Antibody variants against a DUF2171 domain-containing protein

An aspartate on a short helix is the most distinctive residue of this site on the target, a DUF2171 domain-containing protein. In the starting antibody Fv, a light-chain loop gathered around it, offering hydrogen bonds from both backbone and side chain. All structures and outcomes described here are predictions from a structural model, plausible but untested by experiment.

Target sequence: MVDASQIREHATVVGSDGGHVGTVDHVGKGEIKLTKSDADAGGLHHYIPLDLVIAVEGDQVHLDRSAEEVKKEWSTSGAA

Starting design: VH: QVQLVQSGAEVKKPGSSVKVSCKASGYTFTDYLIHWVRQAPGQGLEWMGIIFPPTGFAYYNQRFKGRVTITADESTSTAYMELSSLRSEDTAVYYCARQLYHGRAAAYWGQGTLVTVSS VL: DIVMTQTPLSLSVTPGQPASISCRSSQSLVSYYGVMNLHWYLQKPGQSPQLLIYKVSNRFSGVPDRFSGSGSGTDFTLKISRVEAEDVGVYYCMQAFQMPFTFGQGTKLEIK

Numbering runs sequentially along each chain. Antibody residues carry H: for the heavy chain or L: for the light chain, and target residues have no prefix.

At the start, the aspartate, Asp51, met L:Ser31, L:Tyr32 and L:Tyr33. Nearby, Ile54 lay on a strand, surrounded by H:Phe52, H:Arg104, L:Met99 and L:Phe101. The heavy chain also reached the loop bearing Ser16 and Asp17 and the helix bearing Glu69. Each mutant was built on the running best, initially the starting design, and compared with it.

L:S31N, in CDR-L1, was predicted to be severely damaging. The serine had rested against Asp51 and hydrogen bonded to it, whereas the asparagine mutant could not be placed reliably on the target. Asparagine also donates hydrogen bonds, so the difficulty probably lay in its greater size or different geometry.

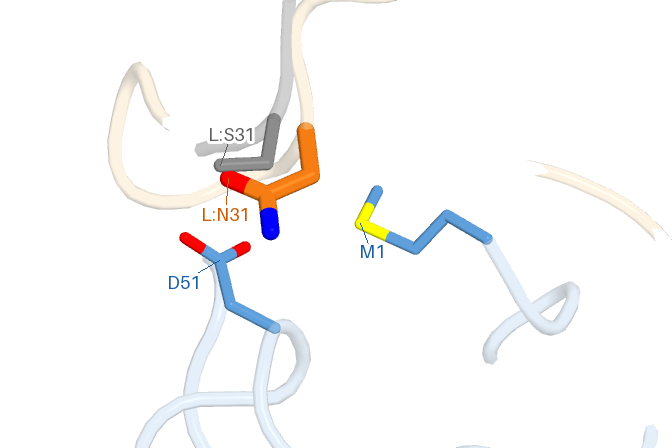
L:S31N is overlaid on the earlier design's pose near Met1 and Asp51, with the old side chain gray, the new one orange and target residues blue. Each close-up shows one of several predicted models, with close polar atoms joined by dashes; the text follows the consensus of the predictions, so the two can differ.

L:Y32R, one position along, scored below the starting design. The tyrosine had leaned on Lys29 and Gly30 while its backbone hydrogen bonded to Asp51. With arginine, the binding arrangement was uncertain. A flexible, charged side chain may have been a poor substitute for a ring lying against that stretch of the target.

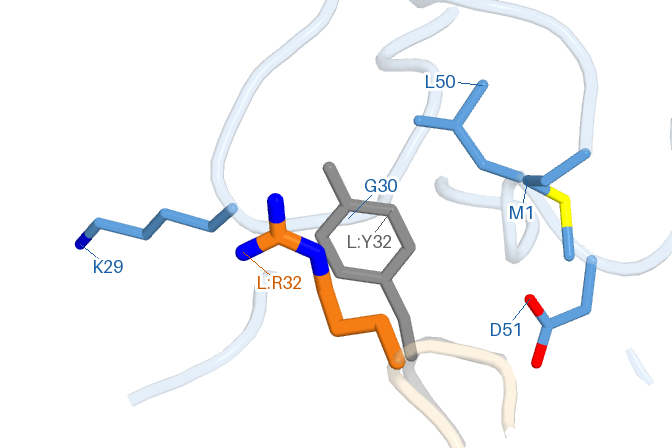
L:Y32R is shown with Met1, Lys29, Gly30, Leu50 and Asp51.

With L:S31H, predicted affinity fell. No dependable model showed what replaced the serine's hydrogen bond to Asp51. An imidazole ring is much bulkier than a hydroxyl and may have crowded the loop's approach to the aspartate.

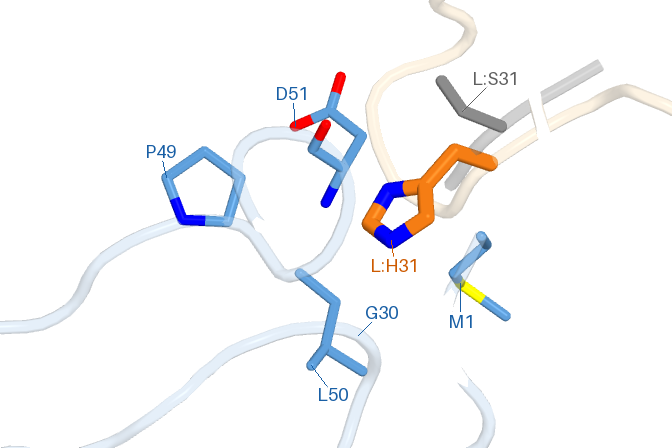
L:S31H appears beside Pro49, Leu50 and Asp51.

The modelled interface deteriorated with L:S31R. Arginine might in principle have exchanged the serine's hydrogen bond for a salt bridge to Asp51, but no convincing complex emerged. All three replacements were larger than serine, which suggests a preference for a small residue, although size does not explain why asparagine fared worst.

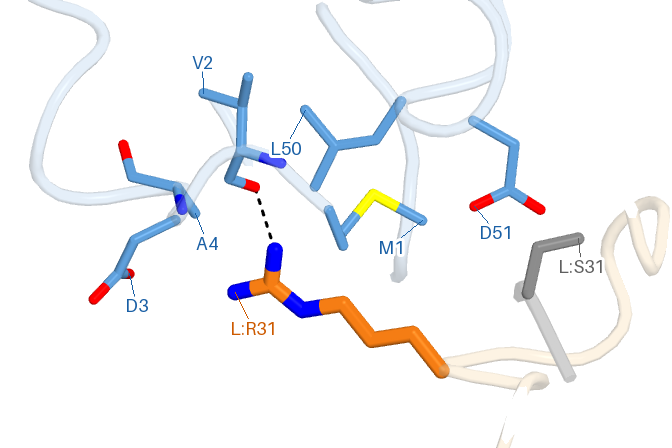
L:S31R is drawn with Met1 through Ala4, Leu50 and Asp51.

L:M99L, in CDR-L3, was predicted to be advantageous and became the running best. Methionine had touched Ile54, while leucine settled against the next strand residue, Ala55. Both side chains are hydrophobic, but leucine is shorter and has fewer rotatable bonds, so it may have fitted this surface at a smaller cost in flexibility.

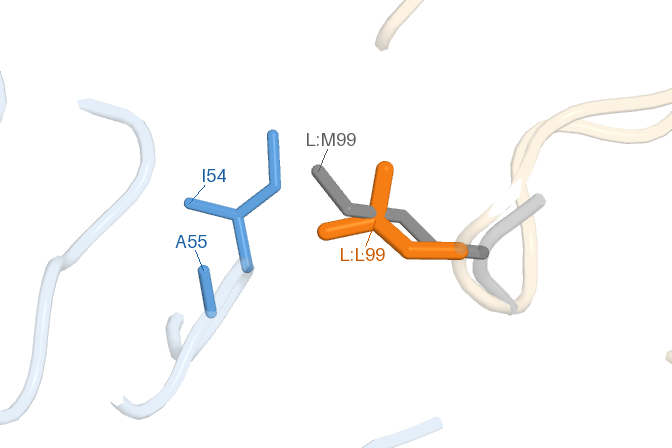
L:M99L is shown next to Ile54 and Ala55.

H:F52Y, in CDR-H2, scored far below the running best. The phenylalanine had nestled among Ser16, Ile54 and His62, and the mutant had no trustworthy placement. Tyrosine adds only a hydroxyl, so the tip of the ring may have lacked either room or a partner for a polar group.

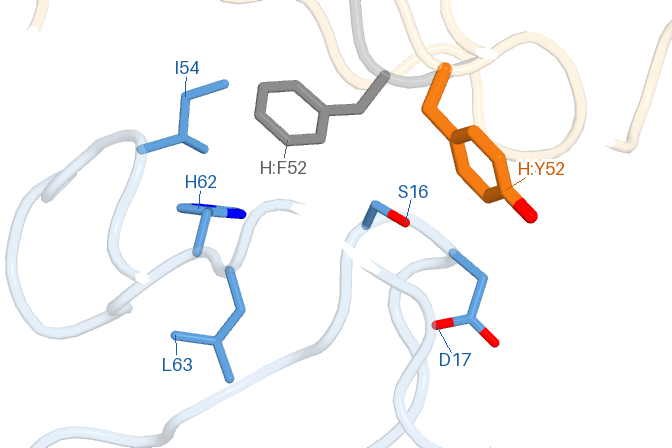
H:F52Y is seen among Ser16, Ile54 and His62.

Predicted affinity fell steeply with H:F52N. The ring that had covered Ser16, Ile54 and His62 was gone, and the model could not settle on a bound arrangement. A small amide offers little nonpolar surface. Taken with the tyrosine result, this suggests that the position needed hydrophobic bulk without added polarity.

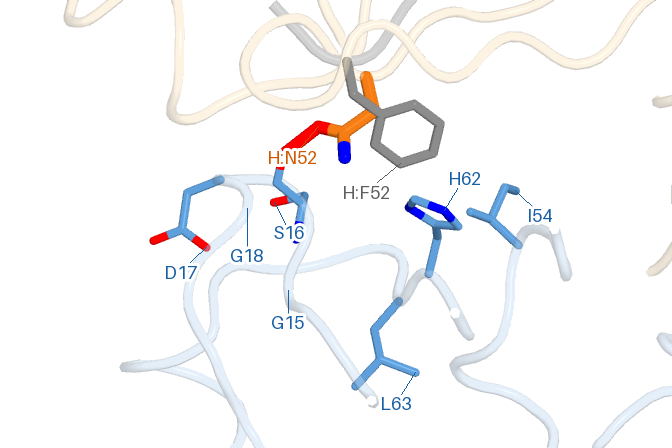
H:F52N is drawn with Gly15 through Gly18, Ile54, His62 and Leu63.

L:Y32D was predicted to be highly damaging. In the running best, this CDR-L1 tyrosine lay against Met1, Gly30 and Leu50, with its backbone bonded to Asp51. The mutant's contacts could not be assigned with confidence. As with arginine, lost ring packing probably mattered, and a negative charge near Asp51 may have added repulsion.

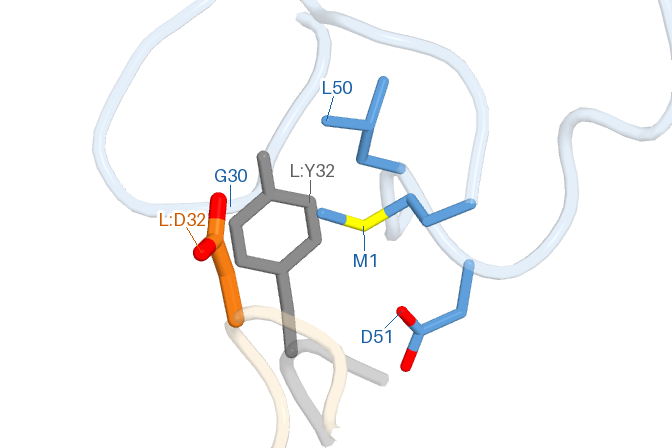
L:Y32D appears with Met1, Gly30, Leu50 and Asp51.

With H:Y101K/H:H102G, in CDR-H3, the modelled interface improved, and both mutations were carried forward. H:Tyr101 had touched Arg65 and Glu69 and hydrogen bonded to the latter, while the lysine lay against Glu69 and formed a salt bridge with it. H:His102 had only grazed Arg65, whereas the glycine hydrogen bonded to it through the backbone.

Elsewhere, H:Gln99 gained a hydrogen bond to the Asp64 backbone, L:Ser31 came to rest on Asp51, and H:Asp31 drew near the similarly charged Asp17. Charge pairing and glycine's backbone freedom could both have helped, but the two mutations arrived together, so neither can be given the credit alone.

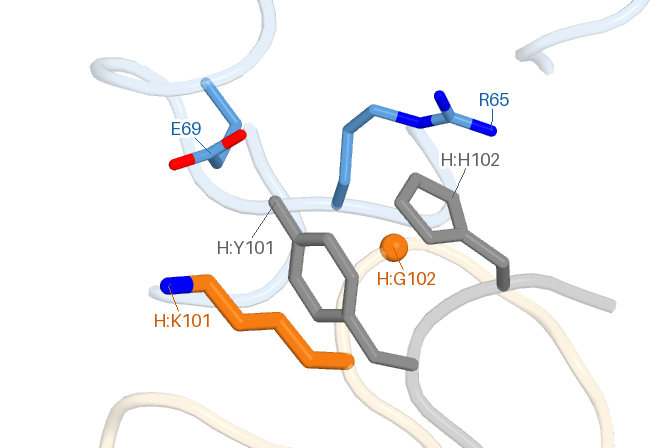
H:Y101K/H:H102G is shown facing Arg65 and Glu69.

L:F97I, in CDR-L3, scored below the running best. Phenylalanine and isoleucine each lay against Met1 and shared a backbone-to-backbone hydrogen bond with it, so the contacts do not explain the difference. Possibly a flat ring covered the methionine better than a branched side chain did.

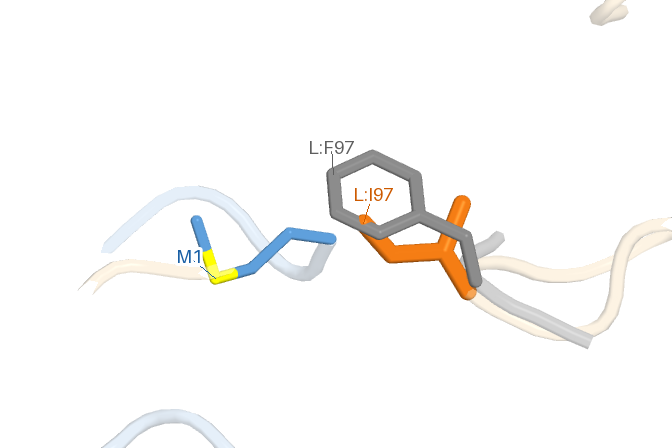
L:F97I is drawn beside Met1.

Predicted affinity fell with H:K101R. Arginine preserved the salt bridge to Glu69 but lost the close packing that lysine had made against that helix residue. Positive charge alone was apparently not enough, and the slimmer lysine may have suited the available space better.

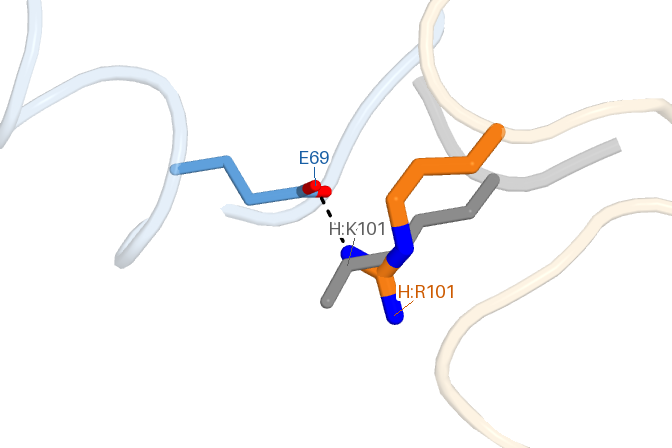
H:K101R is shown with Glu69.

The modelled interface deteriorated sharply with L:L99Y. Leucine had sat against Ala55, but the tyrosine mutant gave no reliable complex. Since both methionine and leucine had been accommodated here, a large, rigid ring with a polar tip was probably too much for the space beside the strand.

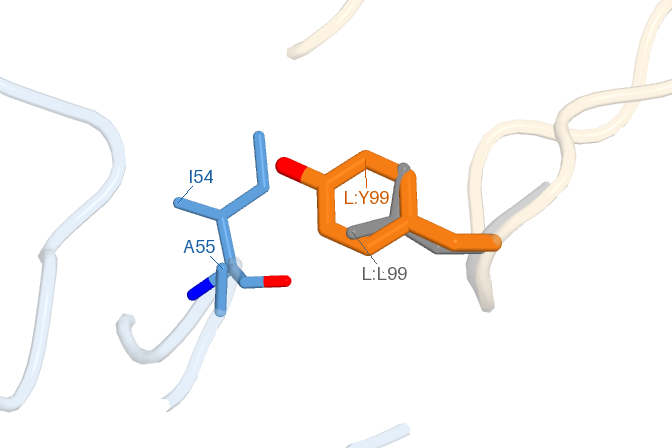
L:L99Y is overlaid on the earlier design's pose beside Ile54 and Ala55.

H:L33I, in CDR-H1, scored above the running best and took its place. Both isomers touched Ser16, and the new contacts appeared nearby, where H:Asp31 closed against Asp17 and H:Pro54 against Gly18. Isoleucine branches nearer the backbone than leucine does, and that change of shape may have let the heavy chain sit more snugly on this target loop.

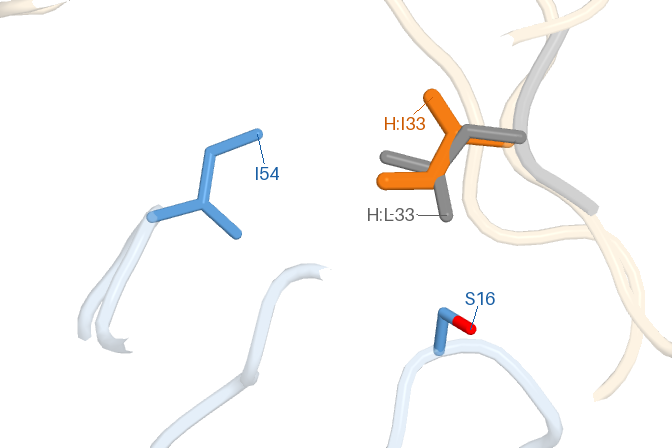
H:L33I appears with Ser16 and Ile54.

L:Y32L/L:Q98E, spanning CDR-L1 and CDR-L3, was predicted to be damaging. Leucine kept the backbone hydrogen bond to Asp51 and touched Met1 and Gly30, where the tyrosine of the running best had touched Lys29 and Gly30. Glutamate, like glutamine, hydrogen bonded to the Met1 backbone, and L:Ser31 gained a hydrogen bond to Asp51. These contacts offer no clear cause, and the lost ring, the added charge or both could have been responsible.

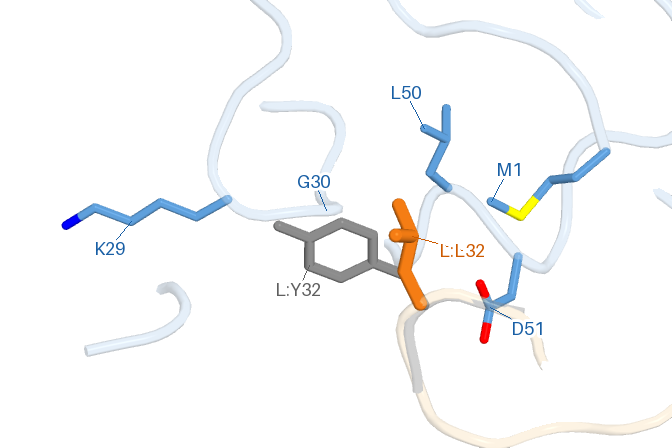
The L:Y32L mutation is shown with Met1, Lys29, Gly30, Leu50 and Asp51.

With H:R104K, in CDR-H3, predicted affinity fell a long way. The arginine had hydrogen bonded to the backbones of Asp51 and Val53, lain against Ile54 and Asp64, and formed a salt bridge with Asp64. Lysine left the binding geometry unresolved. It retains the charge, but its amino group probably could not span the partners reached by a broad, planar guanidinium group.

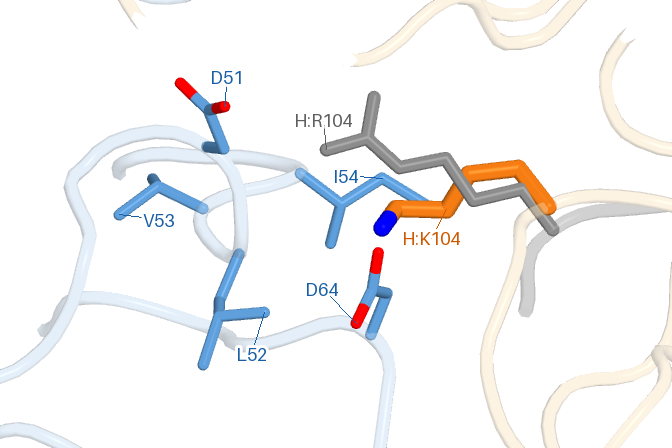
H:R104K is overlaid on the earlier design's pose near Asp51, Val53, Ile54 and Asp64.

H:D31N, in CDR-H1, was predicted to be tolerated, scoring about level with the running best, and was not carried forward. Asparagine kept the backbone hydrogen bond to Ser16 and the contact with Asp17 while removing the close pairing of negative charges. That repulsion may therefore have cost little, as can happen where water screens the charges.

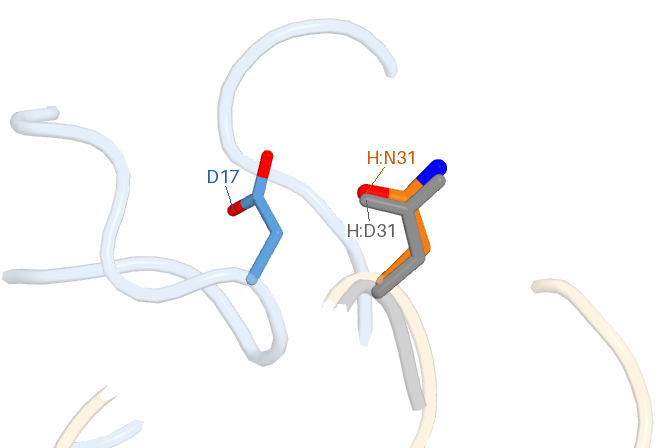
H:D31N is drawn next to Asp17.

Predicted affinity rose with H:P54A, in CDR-H2, and this mutant became the running best. Proline had touched Asp17 and Gly18, whereas alanine touched only Asp17. Across the interface, L:Gln98 gained packing against Met1. The local contacts do not account for the gain, though removing the proline ring may have let the loop relax.

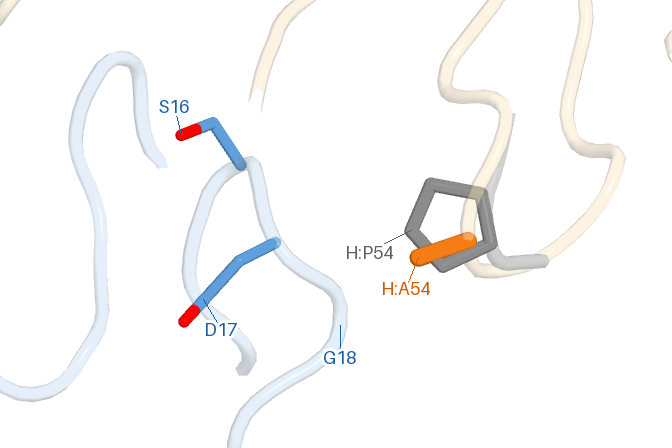
H:P54A is shown with Ser16, Asp17 and Gly18.

H:R104L scored far below the running best. Leucine still lay against Ile54 and Asp64, but the salt bridge and the hydrogen bonds to the Asp51 and Val53 backbones were gone. L:Gln98 also lost its packing and hydrogen bond with Met1, while L:Tyr33 gained packing on Glu31. Together with the lysine mutant, this suggests that neither charge nor hydrophobic contact alone could replace arginine.

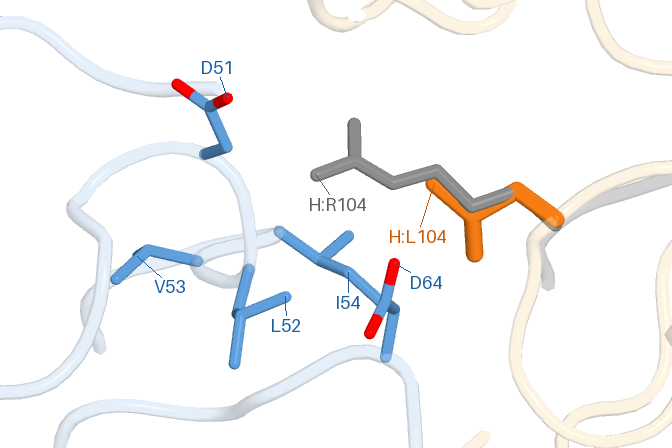
H:R104L appears among Asp51, Val53, Ile54 and Asp64.

The best design overall was H:L33I/H:P54A/H:Y101K/H:H102G/L:M99L. It scored far above the starting design, and its interface was predicted with confidence.

Final design: VH: QVQLVQSGAEVKKPGSSVKVSCKASGYTFTDYIIHWVRQAPGQGLEWMGIIFPATGFAYYNQRFKGRVTITADESTSTAYMELSSLRSEDTAVYYCARQLKGGRAAAYWGQGTLVTVSS VL: DIVMTQTPLSLSVTPGQPASISCRSSQSLVSYYGVMNLHWYLQKPGQSPQLLIYKVSNRFSGVPDRFSGSGSGTDFTLKISRVEAEDVGVYYCMQAFQLPFTFGQGTKLEIK

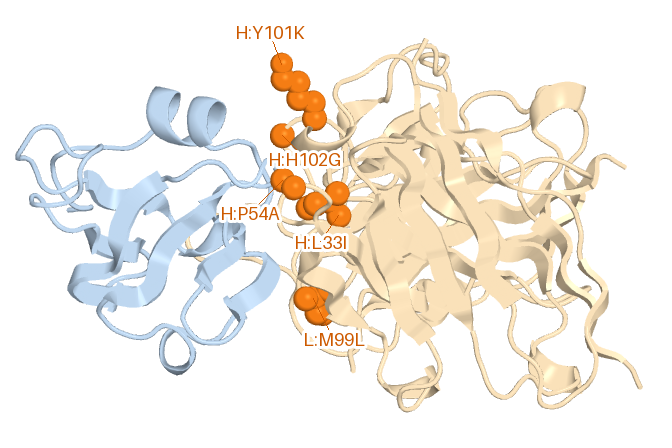
The whole final complex is shown with the target pale blue, the antibody pale orange and the side chains that differ from the start as orange spheres.

At the centre of this site, the predictions favored H:Arg104, which linked the backbones of Asp51 and Val53 to Asp64, and H:Phe52, a nonpolar ring against Ser16, Ile54 and His62. H:Phe57 and L:Phe101 covered more of the strand surface, though neither was varied. Around Asp51, the preferred arrangement was a small L:Ser31 followed by an aromatic L:Tyr32, with the backbones of L:Tyr32 and the unvaried L:Tyr33 supplying hydrogen bonds.

Around that core, the predictions favored a medium aliphatic L:Leu99 on Ala55, an aromatic L:Phe97 on Met1, and a branched H:Ile33 and small H:Ala54 on the Ser16 and Asp17 loop. H:Lys101 and H:Gly102 were favored as a pair facing Glu69 and Arg65, although the lysine showed only packing, without its earlier salt bridge, in the final model. Aspartate and asparagine served about equally at H:31.

The changes to avoid, by these predictions, were larger side chains at L:31, charged ones at L:32, a bulky ring at L:99, polar groups at H:52 and loss of the arginine at H:104. At those last two positions, even the closest chemical relatives, tyrosine for phenylalanine and lysine for arginine, were predicted to be severely damaging.